# Substitutions in a nanobody against ribosomal RNA large subunit methyltransferase H

The target is ribosomal RNA large subunit methyltransferase H from an Acidobacteriota bacterium.

Target sequence: MKLRVLWIAPKSRSKEPAYDALTREYASRISKYQSIEASDLHNESSLLKLLEQSAGRTKPLLVLLDNRGKDITSEQFADFIESQHSADVQQLIFAIGPADGFSDAARRAASRILSFGKMTLPHELARVVLLEQIYRAFTIIRKHPYHCGHSSISRGLISPK

Starting nanobody, numbered sequentially: QVQLQESGGGLVQAGGSLRLSCAASRSISSLIAMNWYRQPPGMQRELVATILGDDLTVYADSVKGRFTISRDRARNTVYLQMNSLKPEDTGVYYCNAVVSPKGSIKVPEYWGQGTQVTVSS

Predicted starting complex, target first:
């Protein structure tokens, strides 16, 4: 399975190298678990065209991030990602829209619509947040302590009972 | 909830230095990033520096080589050392924490109240 994280670039976006470095850092961490590509798109039409280019092949599974999307747990998000891998999904696409959100056409094309809550952060930091959540999902799947944040010894998880 | 408190702002002459502090009211588990933003007079808020939960740091081009972000985990405090200050660095500086909570994919952010930095020519 190949992951793609795509964001719709703002019309008058400023360049902020710090966000690009954070994006690369989390993408690098995820790449140890799963092939990933992270990039921007001009507009929503580019996203829809990308889905059309896959016509006649295994359709990509599209997840939109939109404030009107479903709120789920980190464990449910991990289960969702793992189930797509088990279902032989070839491409899993996460898309972040502009500040005004996605159109009805994009929402109809989506397999899922999720929300990370109402955020006042710059659009560029929203993609870092998404990448961290994806990384956390893989650490849950692989039982890495990142999600728990504590030694299993302090919780007695070593006891087989 | 986490509360963030900035301090260390003030008036300084060009070429001078300031050190900003951002104290968190408690230890932050599952930290994605601690950020410093600034809002110049009449302009949009902009990112200045970031420190990740694993202490990797990144800077805006306009401050690279002059500003240093650092973290004291024992004191739950993030610092911004600002050297070779310019009038263009004038603005309100805000501390921001982005946290990945356990139990939801909702990602809260926390903001301080801001501290004024004024660099006179």
């Amino acid at each position: 399975m190949k992951l793609r994280v795509l964001w719709i670039a703002p019309k008058s976006r400023s360049k902020e190298p710090a966000y690009d470095a954070l994006t690369r850092e989390y993408a690098s961490r995820i790449s140890k678990y799963q092939s990933i590509e992270a990039s921007d798109l001009h507009n929503e039409s580019s996203l829809l065209k990308l889905l059309e280019q896959s016509a006649g092949r295994t359709k990509p599974l599209l997840v939109l991030l939109d404030n009107r999307g479903k709120d789920i747990t980190s464990e449910q998000f991990a289960d969702f990602i793992e189930s797509q891998h088990s279902a032989d999904v070839q491409q899993l696409i996460f898309a972040i829209g502009p500040a005004d959100g996605f159109s009805d056409a994009a929402r109809r094309a989506a397999s899922r619509i999720l929300s990370f809550g109402k955020m006042t952060l710059p659009h560029e930091l929203a993609r870092v947040v998404l990448l961290e959540q994806i990384y956390r999902a893989f650490t849950i799947i692989r039982k890495h302590p990142y999600h728990c944040g504590h030694s299993s010894i302090s919780r007695g998880l070593i006891s087989p009972k | 909830q986490v509360q963030l408190q900035e301090s260390g702002g003030g008036l300084v002459q060009a070429g001078g230095s300031l050190r900003l502090s951002c104290a968190a009211s408690r230890s932050i588990s599952s930290l994605i990033a601690m950020n410093w933003y600034r809002q110049p007079p009449g302009m949009q808020r902009e990112l200045v520096a970031t420190i990740l939960g694993d202490d990797l740091t990144v800077y805006a081009d306009s401050v690279k080589g002059r500003f240093t972000i650092s973290r004291d985990r024992a004191r739950n405090t993030v610092y911004l050392q600002m050297n070779s200050l310019k009038p263009e660095d004038t603005g309100v500086y805000y501390c921001n924490a982005v946290v990945s909570p356990k139990g939801s994919i909702k990602v809260p952010e926390y903001w301080g109240q801001g501290t004024q930095v004024t660099v006179s020519s």

All structures and outcomes here come from computation, not from experimental measurement.

## Val98Ile

What does an extra methyl group do at this CDR3 position? Predicted affinity is essentially unchanged, so the starting design remains the template. Valine rests against the target's Leu121 and Leu125, whereas isoleucine, though larger, keeps only Leu121.

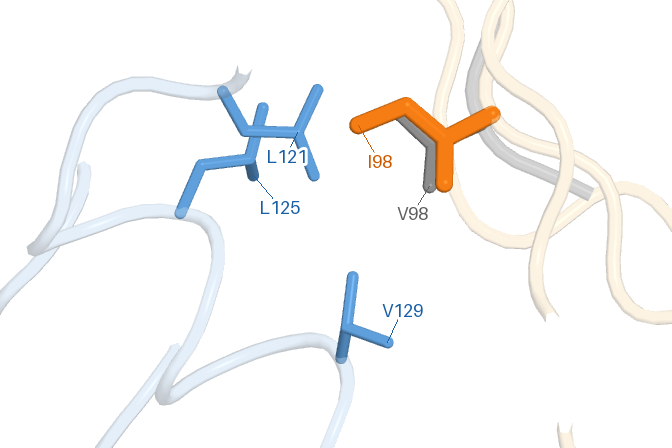
Val98Ile beside target Leu121, Leu125 and Val129, with the old side chain gray, the new one orange and target residues blue. Throughout, dashed lines are the polar contacts of just the one model drawn; a bond that most other predictions lack is treated as absent in the text.

## Pro108Gly

What happens when a rigid CDR3 proline becomes glycine? Predicted affinity rises, and this becomes the template. Neither residue holds a steady contact with the target. The binder's Lys106 gains target Ser115 but loses its salt bridge to Asp71, and hydrogen bonds to target Arg136 and Ser74 disappear. A freer backbone may help the loop settle, but the contacts do not explain the gain.

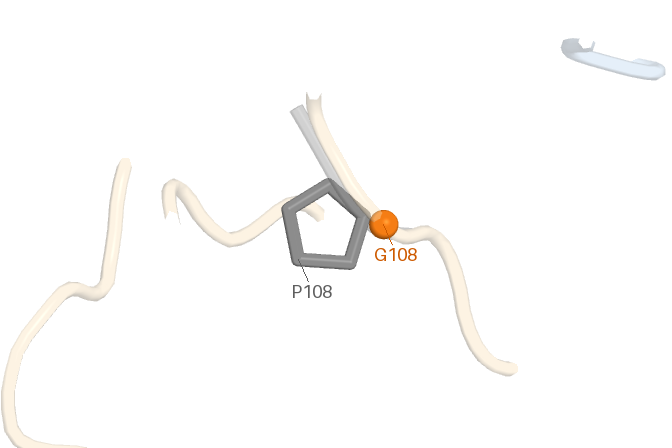
Pro108Gly, with no target residue near enough to show.

## Ala33Ile

How does a larger hydrophobic residue fare in CDR1? The modelled interface improves, and Ile33 joins the template. Alanine makes no lasting contact, while isoleucine reaches Leu125 on a target helix, probably covering nonpolar surface that alanine leaves open. The binder's Leu47 also picks up target Glu16.

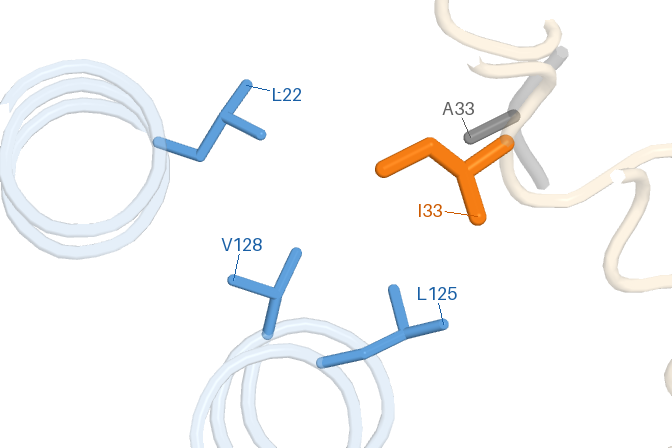
Ala33Ile with target Leu22, Leu125 and Val128.

## Asp54Gln

Can a neutral amide replace this CDR2 acid? The substitution is expected to reduce affinity, so Asp54 stays. Aspartate forms a salt bridge with the target's Arg29 and lies against Tyr146, while glutamine keeps neither contact. Losing the charge pair is the likely cost.

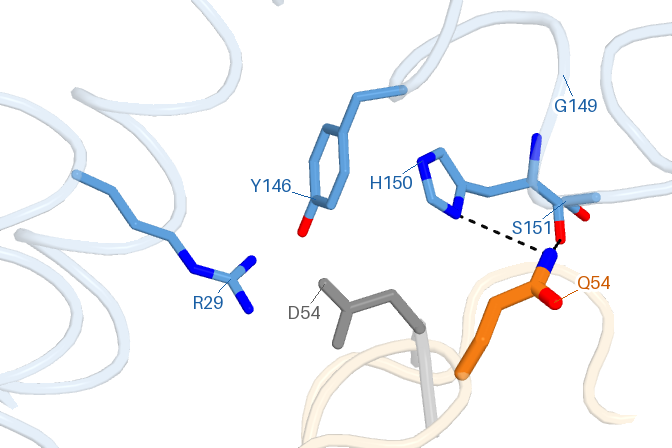
Asp54Gln with target Arg29 and Tyr146.

## Leu52Ile

Does it matter which isomer sits here in CDR2? Isoleucine scores below the template and is dropped. Both side chains meet the target's Leu22 and Tyr26, but elsewhere the binder's Tyr37 loses its hydrogen bond to target Tyr19, and Ile33 leaves target Leu125. The new shape may disturb how neighboring residues fit.

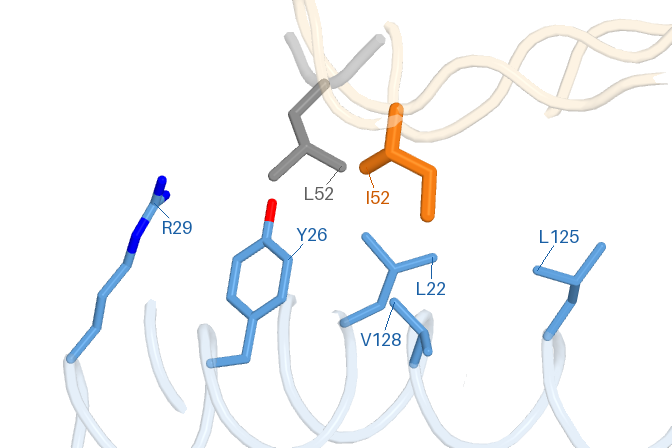
Leu52Ile with target Leu22, Tyr26 and Arg29.

## Ile32Arg and Ile105Val

What comes of pairing a CDR1 arginine with a smaller CDR3 residue? Predicted affinity falls, and neither is kept. Ile32 lies against the target's Glu132, yet arginine finds no stable partner despite its complementary charge. Val105 retains the backbone hydrogen bond to target Ile72 and trades Leu114 for Phe116 and Gln133. The lost packing at position 32 may be responsible, but this trial cannot separate the substitutions.

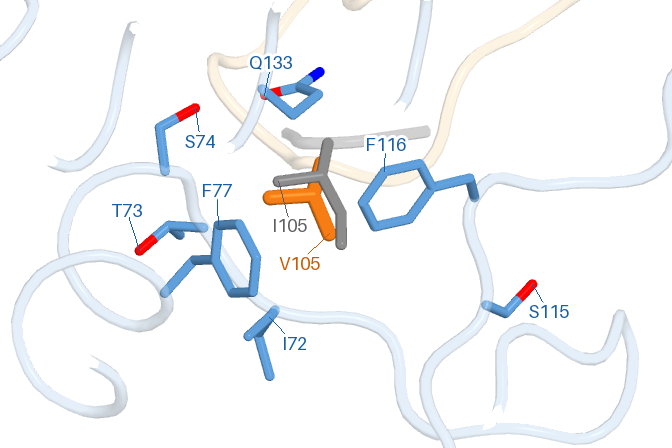
Ile105Val with target Ile72, Phe77, Phe116 and Gln133.

## Glu109Tyr

What does an aromatic ring offer late in CDR3? The design scores level with the template, which stands. Glutamate leans on the target's Leu121, and tyrosine extends that contact to Met119, Pro122 and Leu125. Wider coverage does not necessarily raise predicted affinity.

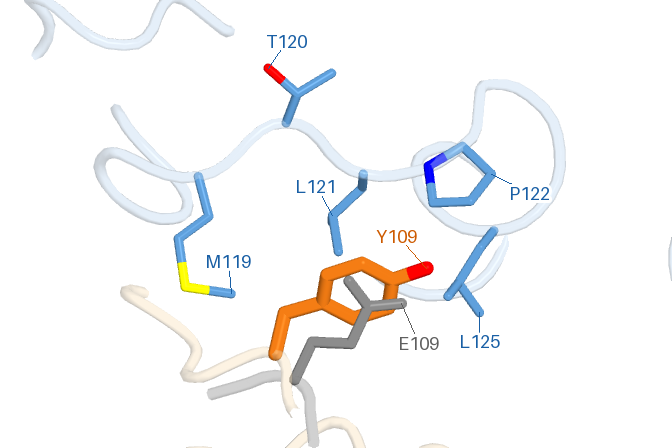
Glu109Tyr with target Met119, Leu121, Pro122 and Leu125.

## Glu109Leu

And leucine at the same position? Predicted affinity holds steady, and Glu109 stays. Leucine meets target Leu121 just as glutamate does, while the binder's Ile33 slips off target Leu125. Acidic, aromatic and aliphatic residues all perform alike here, suggesting that the charge matters little.

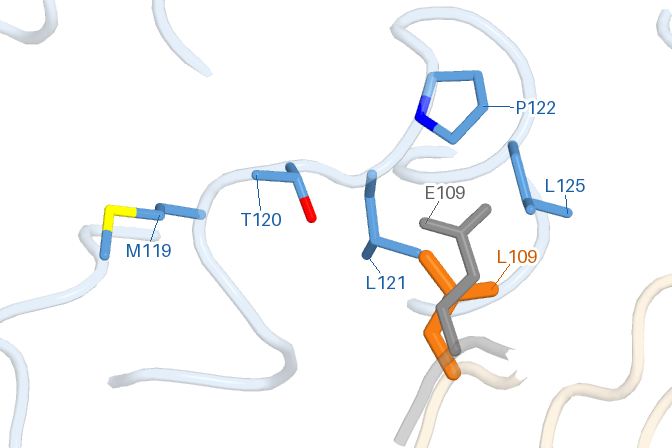
Glu109Leu with target Leu121, Pro122 and Leu125.

## Gly103Asn and Ile105Leu

How does CDR3 respond to this pair? The modelled interface neither improves nor deteriorates, so the template is retained. Asn103, like glycine, only grazes the target near Thr73. Leu105 preserves the backbone bond to target Ile72 and the packing against Ile72, Phe77 and Leu114, adding Gln133. The binder's Ser104 and Lys106 let go of target Asp71, so gains and losses may cancel.

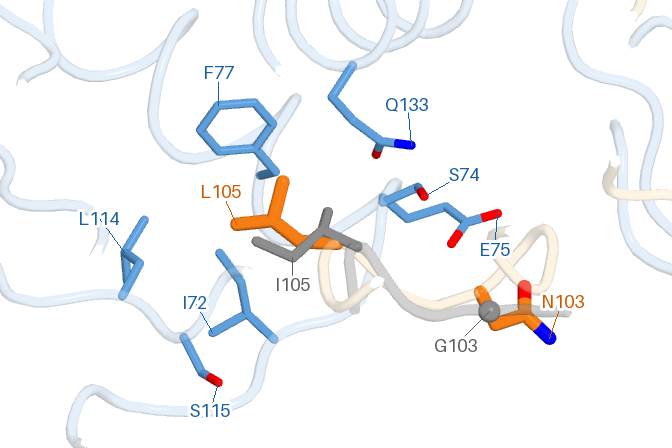
Gly103Asn and Ile105Leu with target Ile72, Ser74, Phe77, Leu114 and Gln133.

## Tyr59Asn

What follows from shrinking this CDR2 tyrosine? Predicted affinity decreases, and Tyr59 is kept. Tyrosine merely brushes the target's Ala18, and asparagine has no consistent contact. So small a difference hardly explains the result; the ring may instead support the nanobody's own structure.

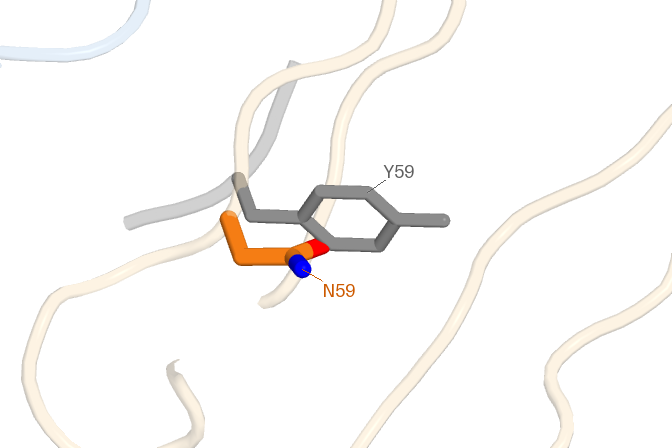
Tyr59Asn, with no target residue in drawing range.

## Gly103Val

Is there room for valine at this CDR3 glycine? The modelled interface deteriorates, and the substitution is discarded. Glycine skims target Ile72 and Thr73, whereas valine makes no steady contact and the binder shifts position. Hydrogen bonds from binder Tyr37 to target Tyr19 and from binder Ser104 to target Asp71 vanish. Since asparagine is tolerated alongside Leu105, valine's branching next to the backbone may be what strains the loop.

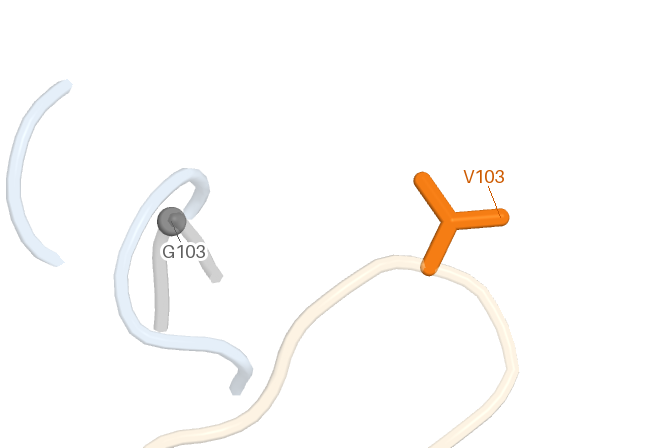
Gly103Val, with the old binder laid onto the new pose and no target residue close enough to draw.

## Leu52Thr and Val58Ala

What if two CDR2 side chains get smaller together? The pair is expected to enhance affinity, and both enter the template. Thr52 keeps leucine's contacts with target Leu22 and Tyr26 and adds a hydrogen bond to Tyr26. Ala58, like valine, touches target Ala18 and Leu22. The binder's Asn35 now packs against target Tyr19 and hydrogen-bonds to it. Less bulk may let this face seat more closely, though neither substitution can take the credit alone.

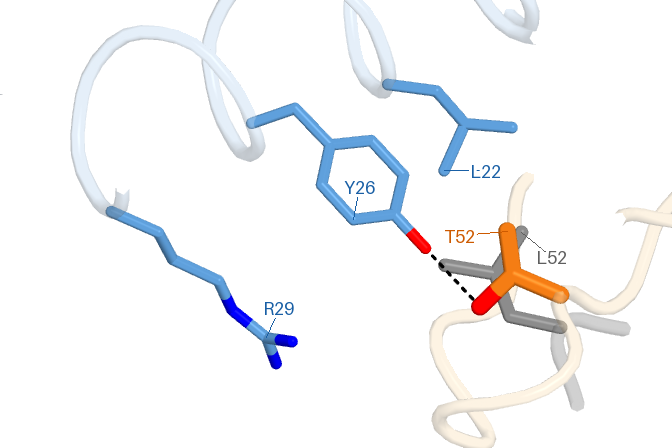
Leu52Thr with target Leu22, Tyr26 and Arg29.

## Lys106Ser

Does CDR3 need a long, positive side chain here? Predicted affinity barely moves, and the template keeps Lys106. Lysine lies along the target's Asp71, Phe116 and Gly117. Serine replaces that packing with a hydrogen bond to Asp71, while binder Gly103 loses a hydrogen bond to target Ser74. The exchange appears roughly even.

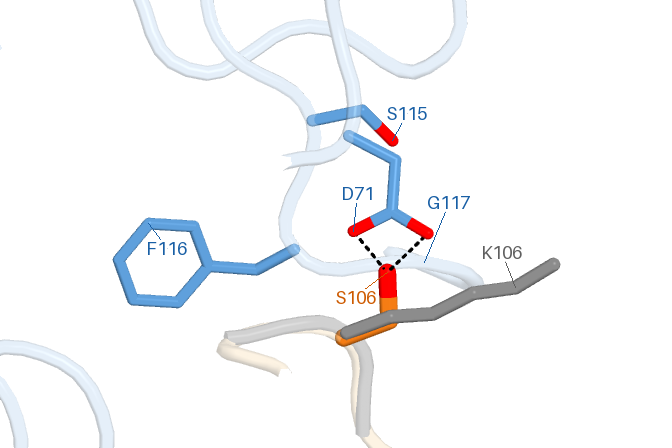
Lys106Ser with target Asp71, Phe116 and Gly117.

## Ala58Leu

What does added bulk do at this CDR2 position? Leucine scores on a par with the template, so alanine stays. Both touch target Ala18 and Leu22. The binder's Thr52 loses its hold on target Tyr26, while Ile33 gains target Tyr19 and Val107 gains target Val129. Neither a small residue at 58 nor the Thr52 hydrogen bond therefore seems indispensable.

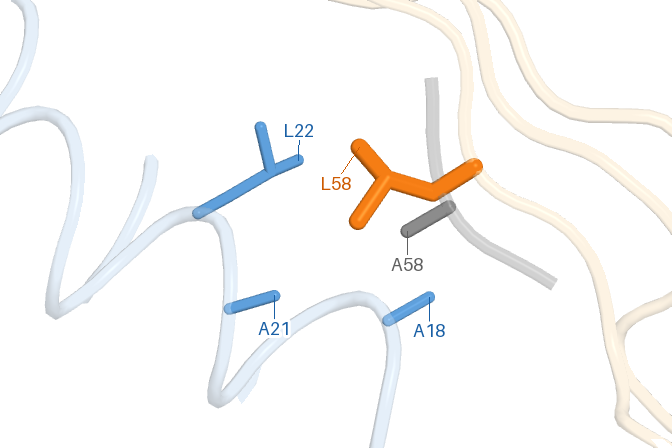
Ala58Leu with target Ala18, Ala21 and Leu22.

## Gly103Asp and Lys106Ser

What if the CDR3 serine comes with an aspartate? No change in affinity is expected, and neither is carried forward. Gly103 hydrogen-bonds through its backbone to target Ser74, which aspartate only grazes. Ser106 gives up lysine's packing but bonds to target Asp71 and the Gly117 backbone. As Lys106Ser alone is neutral, aspartate appears tolerated too.

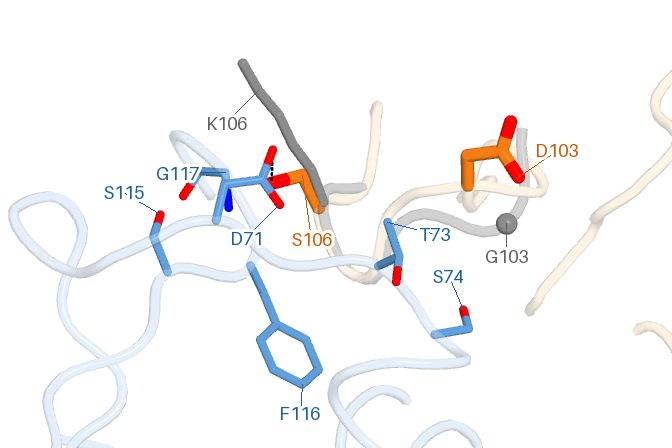
Gly103Asp and Lys106Ser with target Asp71, Ser74 and Gly117.

## Leu31Phe

How does a ring fare at this CDR1 position? Predicted affinity stays about the same, and Leu31 remains. Leucine scarcely reaches the target's Arg136, and phenylalanine finds no lasting contact, suggesting a position at the margin of the interface.

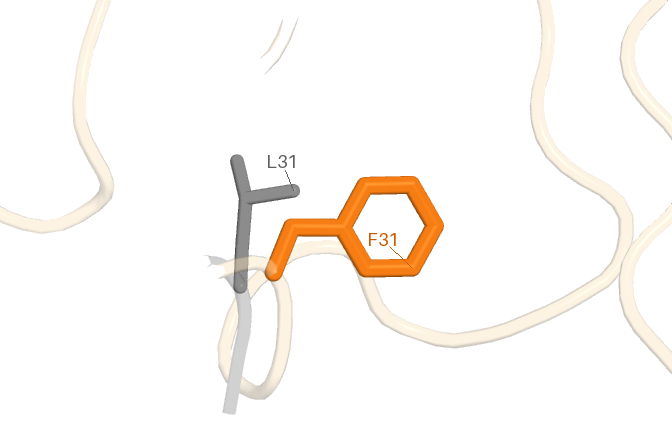
Leu31Phe, with no target residue near enough to display.

## The resulting design and the target's preferences

The best design combines Ala33Ile, Leu52Thr, Val58Ala and Pro108Gly. It scores far above the starting nanobody, with a confidently predicted interface.

Final sequence: QVQLQESGGGLVQAGGSLRLSCAASRSISSLIIMNWYRQPPGMQRELVATITGDDLTAYADSVKGRFTISRDRARNTVYLQMNSLKPEDTGVYYCNAVVSPKGSIKVGEYWGQGTQVTVSS

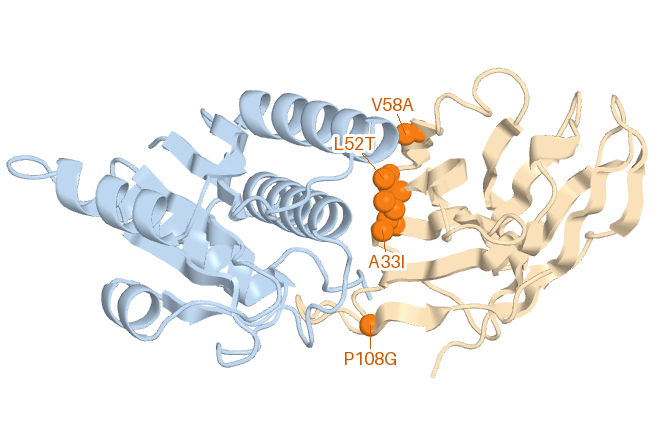
The whole final complex, with the target pale blue, the binder pale orange and side chains that differ from the start as orange spheres.

Along the target's helices, the predictions favor hydrophobic residues at binder positions 32 and 33, against Val129 and Leu125, and an acid at 54 facing Arg29. Binder Asn35 and Tyr37 supply hydrogen bonds to target Tyr19, and Thr52 with Ala58 suits the surface around target Leu22 and Tyr26.

In CDR3, the favored arrangement has backbone bonds from binder positions 105 and 107 to target Ile72 and Phe116, an aliphatic side chain at 105 against target Phe77, and glycine at 108. Binder positions 31, 98, 106 and 109 accept the alternatives tried without predicted benefit.

The predictions argue against Asp54Gln, Leu52Ile, Tyr59Asn, Gly103Val and the combination of Ile32Arg with Ile105Val.